The target is bacterial L-rhamnose mutarotase: MIQKAFKMKLFEGKEEEYKKRHNEIWPDLVKELKSHGTSKYLIFYDKDTNILFSYIEMENEELWDEIAETDACKKWWAFMKDIMETNPDNSPISVELSNVFNLK

The starting nanobody, numbered sequentially along its chain: QVQLVESGGGLVQAGGSLRLSCAASGFTFSIIAMRWYRQAPGKEREWVAAIIWSSGSTYYADSVKGRFTISRDNAKNTVYLQMNSLKPEDTAVYYCNVFIKDSSGKHSRYWGQGTQVTVSA

Predicted complex (target, then binder):
């Protein structure tokens, strides 16, 4: 199982809208995540900085990368871009975080 | 190139069971994942189940979870779909899909021709 963490930036004042959209996550996106071996996906928010922190467990990086090519993912990115910082292709601007400790 | 051969479809009464098989063959390749999809008349193709080849981990669409079981025979490059407690809404053409990595490191996806499953009330 591969573990990755990222940080992203939410626009000021958008926490409740972010929560709402994810509580209403599209079934087609969930199907892509599952069919590509995504087993856990958590997102945390720091309101003082507007930083979102994601933690993801995935079976395989190649399958994870293929999600970005799906129609469901591209539509979700376009839907979300009005409330967060994004690249020109609508993907979230994100920075991968280093894992510095695992308690086993 | 990779070829997929599906089998096991047919007509069954509601509440019954069927077992689908799909064998992958062809040139040298490493299987990353195999998946089942289905397409009912007038609807879009939908994902049903997936198995990750290296780990054997399984994933299911909510509509089939608890009723369908995906499994594999690693030595035969074959995936199975055990379908129990079948309902009329499970009626569809079922397609096998494989995601592979060839000896040059190139990724490709292949589809079978499909096998019909018909569940009568």
């Amino acid at each position: 199982m591969i573990q990755k963490a990222f940080k992203m930036k939410l626009f000021e004042g958008k926490e409740e809208e972010y929560k709402k959209r994810h509580n209403e996550i599209w079934p087609d996106l969930v199907k892509e995540l599952k069919s590509h071996g995504t087993s856990k996906y958590l997102i945390f928010y720091d309101k003082d900085t507007n930083i979102l922190f994601s933690y993801i467990e995935m079976e395989n990086e190649e399958l994870w990368d293929e999600i970005a090519e799906t129609d469901a993912c591209k539509k979700w990115w376009a839907f979300m871009k009005d409330i967060m910082e994004t690249n020109p292709d609508n993907s979230p601007i994100s920075v991968e975080l280093s894992n510095v400790f695992n308690l086993k | 190139q990779v070829q997929l051969v599906e089998s096991g479809g047919g007509l069954v009464q509601a509440g019954g069971s069927l077992r689908l098989s799909c064998a992958a063959s062809g040139f040298t390749f490493s299987i990353i994942a195999m998946r089942w999809y289905r397409q009912a008349p007038g609807k879009e193709r939908e994902w049903v189940a997936a198995i990750i080849w290296s780990s054997g981990s399984t994933y299911y669409a909510d509509s089939v979870k608890g009723r369908f079981t995906i499994s594999r025979d690693n030595a035969k490059n074959t995936v199975y779909l055990q379908m129990n407690s079948l309902k009329p809404e499970d009626t569809a053409v079922y397609y096998c899909n494989v995601f592979i990595k060839d000896s040059s490191g190139k990724h490709s996806r292949y589809w079978g021709q499909g096998t019909q499953v018909t569940v009568s009330a």

Every structure and binding outcome here comes from prediction, not measurement.

## Mutant 1: position 52

Changing isoleucine 52 to glutamate in CDR2 gave a far poorer predicted binder than the baseline, the starting nanobody. Ile52 had rested against the target's Glu59, and the mutant could not be placed reliably. A carboxylate there would probably repel that glutamate.

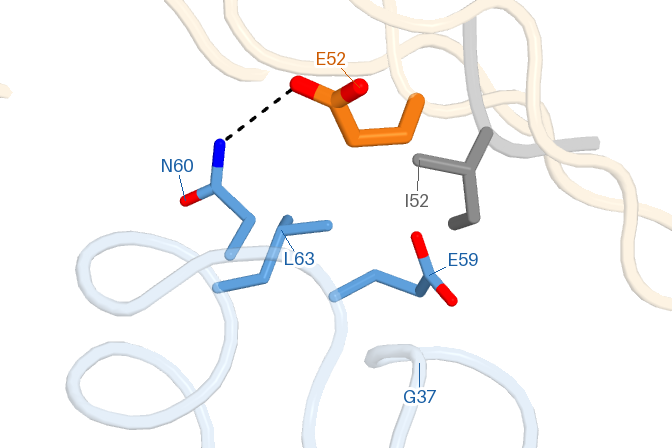
Isoleucine 52 to glutamate near target Glu59, Asn60 and Leu63, with the old side chain gray, the new one orange and target residues blue. Dashes in these pictures mark polar contacts in a single prediction; the discussion ignores those that don't recur across predictions.

## Mutant 2: positions 52 and 99

With isoleucine 52 to leucine and phenylalanine 99 to tyrosine, predicted binding was far poorer. Phe99, in CDR3, had lain against the target's helical Leu63 and Glu66. Both changes look conservative, yet no dependable pose emerged, and their effects could not be separated.

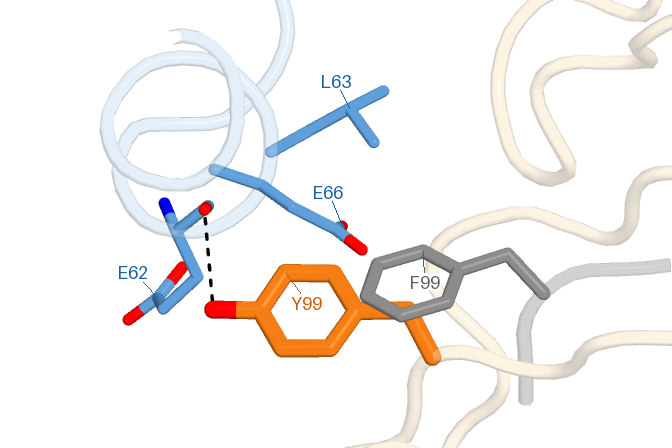
Phenylalanine 99 to tyrosine beside target Glu62, Leu63 and Glu66.

## Mutant 3: position 59

Tyrosine 59 to glutamine made a poorer predicted binder. This CDR2 tyrosine had covered the target's Lys34, Gly37, Ser39 and Glu59, also hydrogen bonding to that glutamate. Glutamine can donate a hydrogen bond but lacks the ring's broad surface, perhaps explaining why the pose became uncertain.

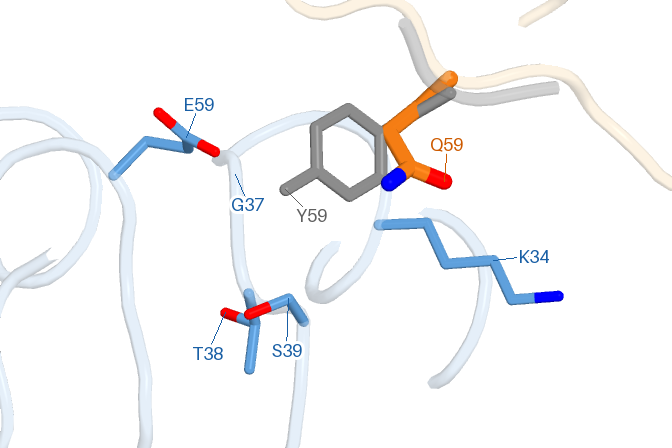
Tyrosine 59 to glutamine among target Lys34, Gly37, Thr38, Ser39 and Glu59.

## Mutant 4: position 55

A far poorer predicted binder came from serine 55 to tyrosine. The CDR2 serine had hydrogen bonded to the target's Glu59, and the mutant had no trustworthy placement. A rigid ring would presumably carry the hydroxyl too far out to keep that bond.

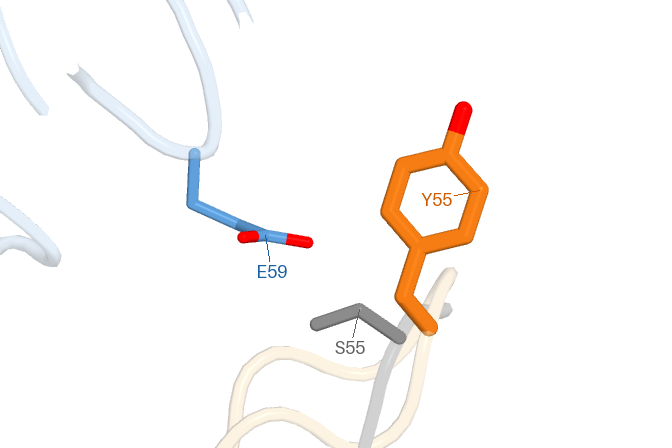
Serine 55 to tyrosine next to target Glu59.

## Mutant 5: position 99

Phenylalanine 99 to isoleucine left the nanobody a far poorer predicted binder, without a settled pose. Hydrophobicity alone seemed insufficient: a shorter, branched side chain may not span the target's Leu63 and Glu66 as the flat ring had.

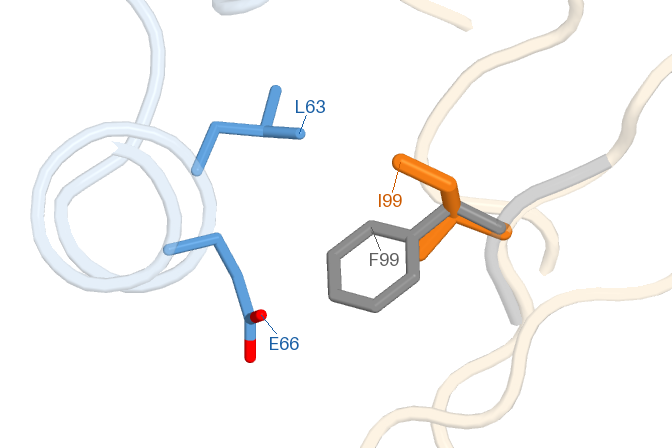
Phenylalanine 99 to isoleucine, overlaid on the baseline pose, with target Leu63 and Glu66.

## Mutant 6: positions 55 and 99

Pairing serine 55 to glutamine with phenylalanine 99 to tryptophan produced a far poorer predicted binder. Both side chains grew, one beside the target's Glu59 and the other against Leu63 and Glu66. Either might have disturbed the fit, but the model was too uncertain to tell.

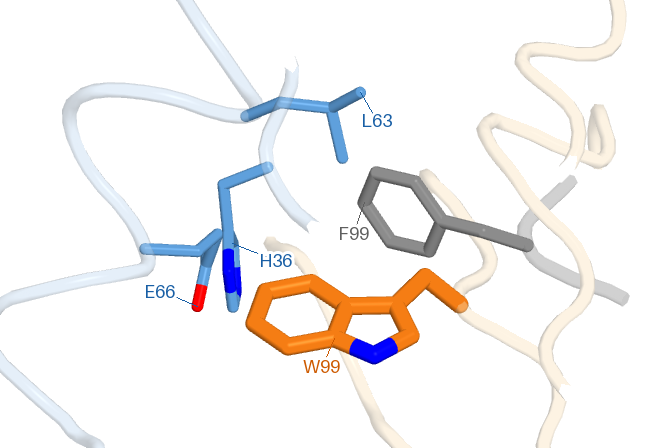
Phenylalanine 99 to tryptophan near target His36, Leu63 and Glu66.

## Mutant 7: positions 32 and 52

The mutant carrying isoleucine 32 to tyrosine and isoleucine 52 to leucine was a far poorer predicted binder, with no reliable pose. Ile32, in CDR1, had made a hydrophobic contact with the target's Leu63. Leucine 52 had now appeared in two unfavorable pairs, which made it suspect without isolating it.

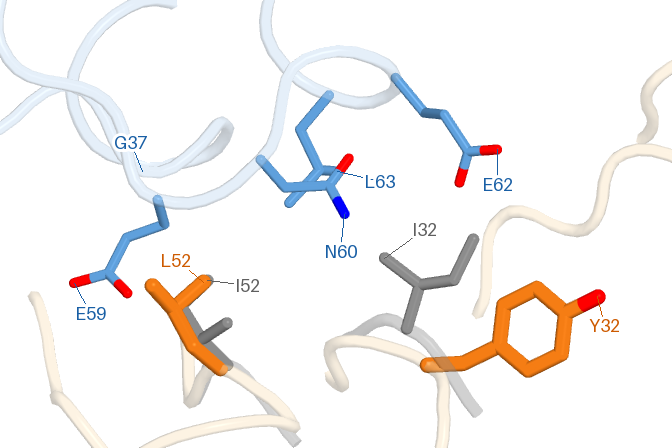
Isoleucine 32 to tyrosine and isoleucine 52 to leucine, overlaid on the baseline pose, near target Glu59, Glu62 and Leu63.

## Mutant 8: positions 32 and 52

Isoleucine 32 to leucine, together with isoleucine 52 to proline, made predicted binding far poorer. No credible pose remained to show their contacts with the target's Leu63 and Glu59. Proline removes a backbone NH and could distort CDR2, though the leucine may also have contributed.

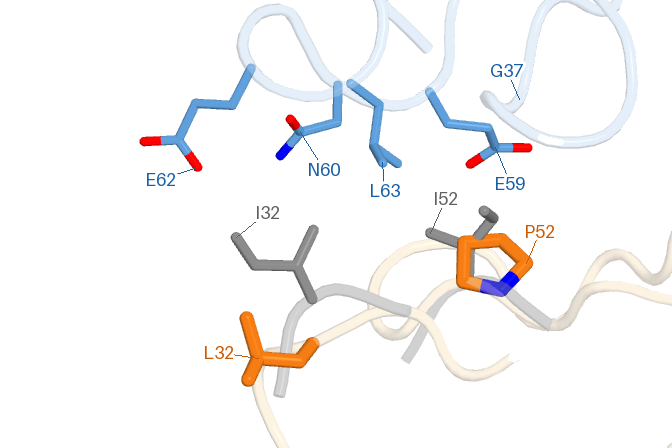
Isoleucine 32 to leucine and isoleucine 52 to proline, overlaid on the baseline pose, near target Glu59, Glu62 and Leu63.

## Mutant 9: positions 55 and 59

Combining serine 55 to arginine and tyrosine 59 to arginine gave a comparable predicted binder, so the baseline stayed. Both arginines formed salt bridges with the target's Glu59, replacing neutral hydrogen bonds, and Arg59 also bonded to the backbone of target Gly37 and Thr38. These gains may have been offset by losing the tyrosine's wider packing and the bond from the nanobody's Arg35 to target Ser35.

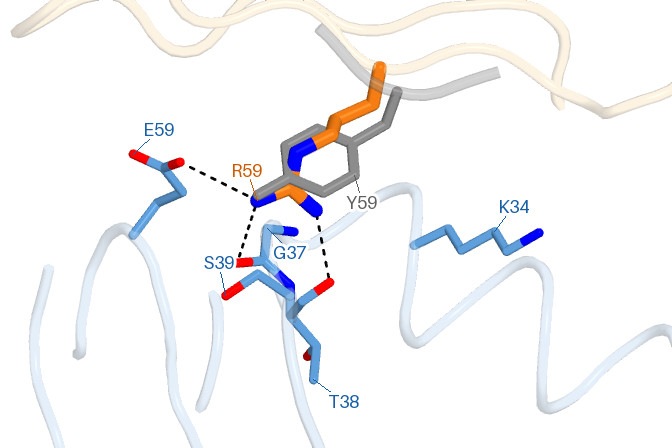
Tyrosine 59 to arginine among target Lys34, Gly37, Thr38, Ser39 and Glu59.

## Mutant 10: position 107

Histidine 107 to tyrosine in CDR3 yielded a better predicted binder and became the baseline. The histidine had touched and hydrogen bonded to the target's Glu62, whereas the tyrosine lay against Glu66 and Glu69 in a shifted pose. The nanobody's Ile32 gained contact with target Glu62 and Glu66, while its Glu46 and Trp47 left Lys31 and its Ser55 released Glu59. The larger ring may suit the aliphatic stems of the glutamates, though so much moved that the cause was unclear.

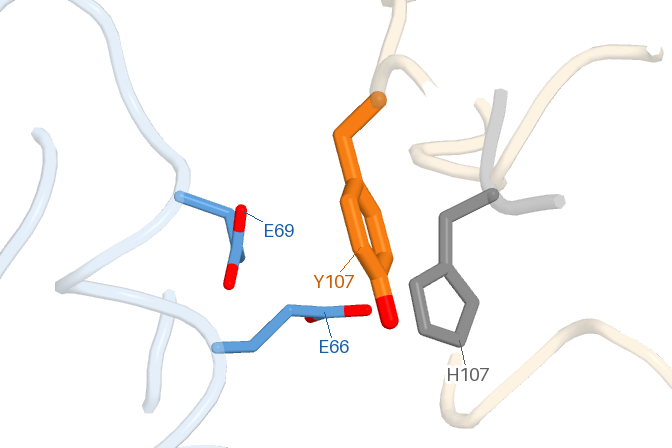
Histidine 107 to tyrosine beside target Glu66 and Glu69, with the old binder overlaid on the new pose.

## Mutant 11: positions 99 and 107

Against this baseline, phenylalanine 99 to methionine plus tyrosine 107 to valine made a poorer predicted binder. Phe99 had been lying on the target's Glu66, Glu69 and Thr70. The pose shifted, putting Met99 on Glu62, Leu63 and Glu66, while Val107 reached only Glu62. Losing both aromatic faces probably cost more than the restored contacts with target Lys31 and Glu59 repaid.

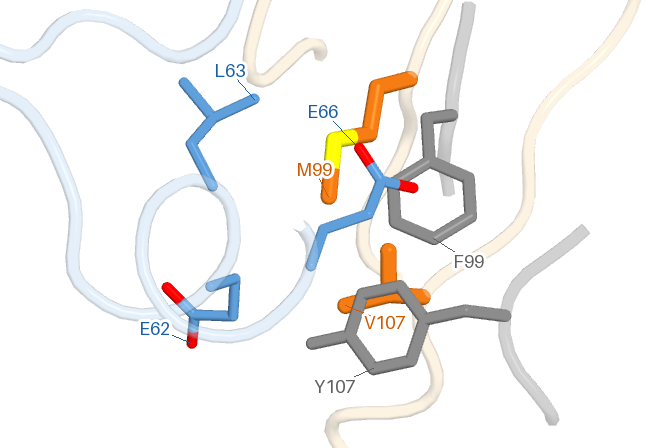
Phenylalanine 99 to methionine and tyrosine 107 to valine near target Glu62, Leu63 and Glu66, with the old binder overlaid on the new pose.

## Mutant 12: position 99

On its own, phenylalanine 99 to tyrosine gave a far poorer predicted binder. The ring moved from the target's Glu66, Glu69 and Thr70 to Glu62, Leu63 and Glu66, and the nanobody's Ile32 lost contact with Glu62 and Glu66. Burying the added hydroxyl may be costly, but the contacts did not explain so large a drop.

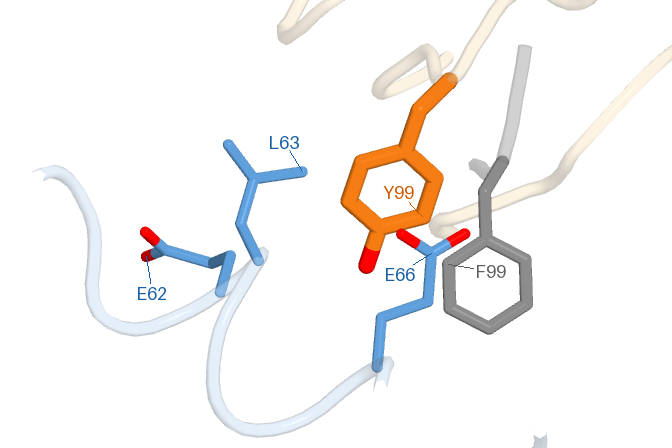
Phenylalanine 99 to tyrosine near target Glu62, Leu63 and Glu66, with the old binder overlaid on the new pose.

## Mutant 13: position 50

Predicted binding was poorer after alanine 50 to isoleucine in CDR2. Alanine had made no consistent contact, while isoleucine reached the target's Ser35. In the shifted pose, the nanobody's Arg35 stopped packing there and its Ile32 left target Glu62 and Glu66. The added bulk may have displaced useful packing, despite hydrogen bonds regained to target Glu59.

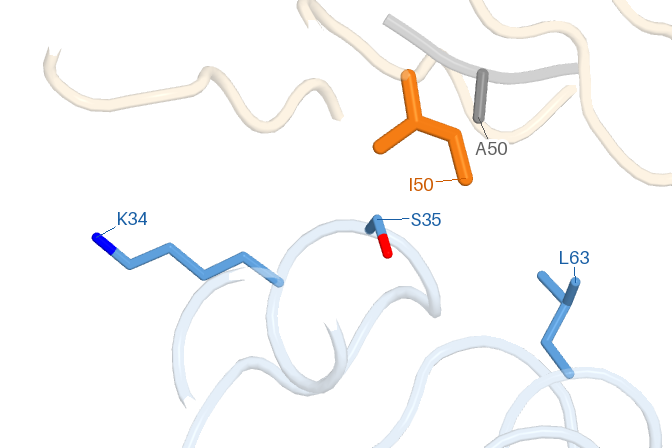
Alanine 50 to isoleucine near target Lys34, Ser35 and Leu63.

## Mutant 14: position 59

Tyrosine 59 to tryptophan gave an essentially equivalent predicted binder and was not kept. Both rings covered the target's Ser35, His36, Gly37, Glu59 and Leu63, and the backbone hydrogen bond simply moved from Ser35 to Lys34. Either broad ring bearing a donor apparently served.

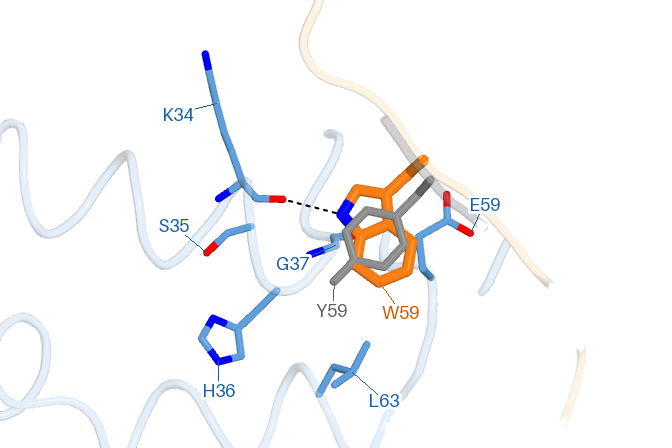
Tyrosine 59 to tryptophan against target Lys34, Ser35, His36, Gly37, Glu59 and Leu63.

## Mutant 15: positions 33 and 59

Introducing alanine 33 to aspartate with tyrosine 59 to asparagine resulted in a far poorer predicted binder that could not be confidently placed. Ala33, in CDR1, had touched the target's Leu63, an unpromising neighbor for a charge. Asparagine also gave up the tyrosine's broad coverage, so either change could have been responsible.

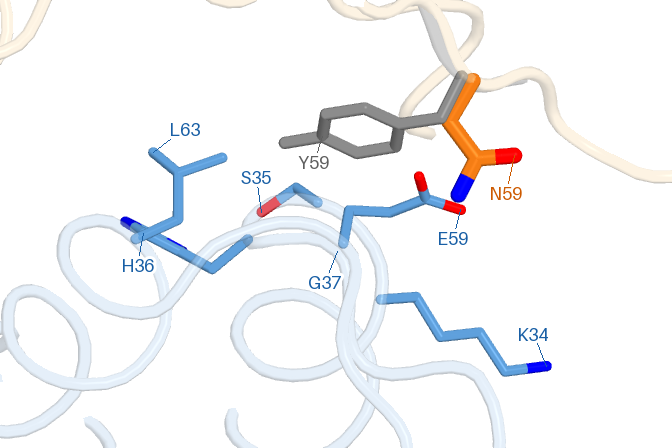
Tyrosine 59 to asparagine, overlaid on the baseline pose, near target Ser35, Gly37, Glu59 and Leu63.

## Mutant 16: positions 32 and 109

Isoleucine 32 to arginine and arginine 109 to asparagine together made a far poorer predicted binder, with an uncertain pose. Ile32 had nestled against the target's Glu62, Leu63 and Glu66, while Arg109, in CDR3, had formed a salt bridge with target Glu32. Placing a positive charge near the glutamates apparently could not compensate for giving up the isoleucine, the salt bridge, or both.

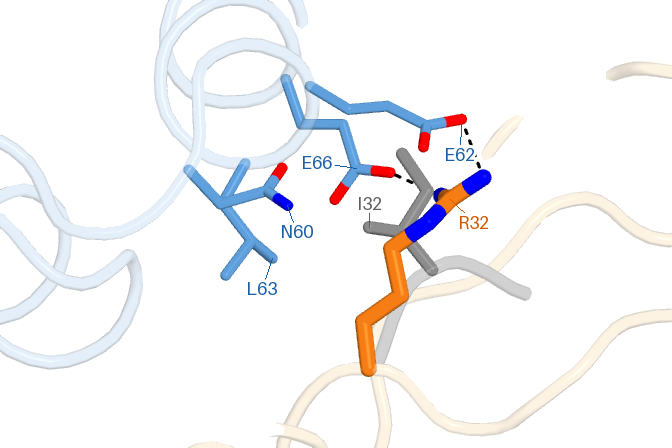
Isoleucine 32 to arginine among target Asn60, Glu62, Leu63 and Glu66.

## Mutant 17: positions 57 and 109

With serine 57 to histidine and arginine 109 to lysine, the nanobody was a better predicted binder and became the baseline. Ser57, in CDR2, had lacked a lasting contact in the previous baseline, whereas histidine both touched and hydrogen bonded to the target's Glu59. Lys109 lay along target Glu66 and formed a salt bridge with it, replacing the arginine's bridge to Glu32. The pose shifted again, returning the nanobody's Glu46 and Trp47 to target Lys31. Both new side chains suit acidic partners, but neither was tested alone.

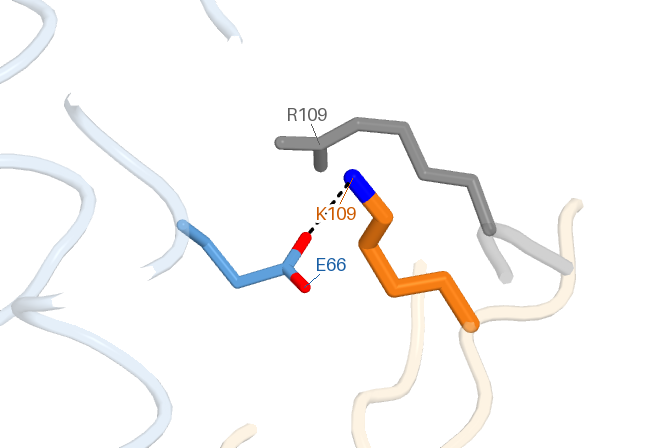
Arginine 109 to lysine beside target Glu66, with the old binder overlaid on the new pose.

## What the target wants

The best design carried serine 57 to histidine, histidine 107 to tyrosine and arginine 109 to lysine. It was a far better predicted binder than the start, with a moderately confident modelled interface.

Its sequence: QVQLVESGGGLVQAGGSLRLSCAASGFTFSIIAMRWYRQAPGKEREWVAAIIWSSGHTYYADSVKGRFTISRDNAKNTVYLQMNSLKPEDTAVYYCNVFIKDSSGKYSKYWGQGTQVTVSA

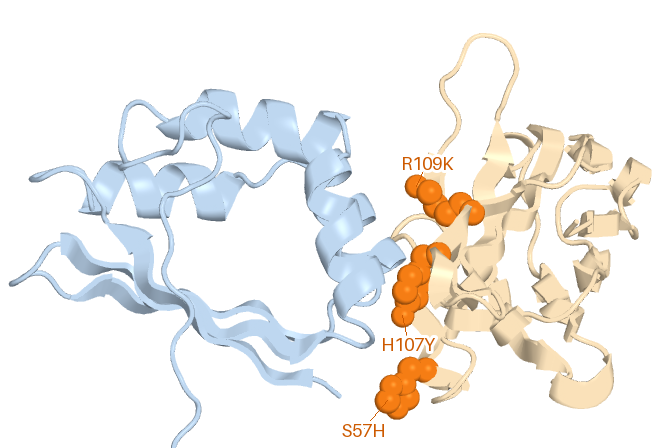
The final complex, with the target pale blue, the nanobody pale orange and side chains differing from the start as orange spheres.

The predictions favor surrounding the target's Glu59 with hydrogen bond donors, here the nanobody's Ser55, His57 and Tyr59, with Ile52 packed alongside. Position 59 seems to need a large side chain, since tryptophan was tolerated, as was arginine when paired with Arg55.

Around the target's Glu62, Leu63 and Glu66, they favor the nanobody's Ile32 and Phe99 against the leucine, Tyr107 (finally resting on Glu62), and a positive charge at 109 to meet Glu66. On the target's other helical patch, framework Glu46 and Asp62 paired with Lys31 and Lys34, Trp47 lay across both, and Arg35 bonded to the Ser35 backbone. These four nanobody residues were never varied.

The predictions argue against an acid at nanobody position 52, tyrosine at 55, short amides at 59, extra bulk at 50 and replacing Phe99, even with tyrosine. Ile32 also looks worth keeping, though it was only changed in pairs.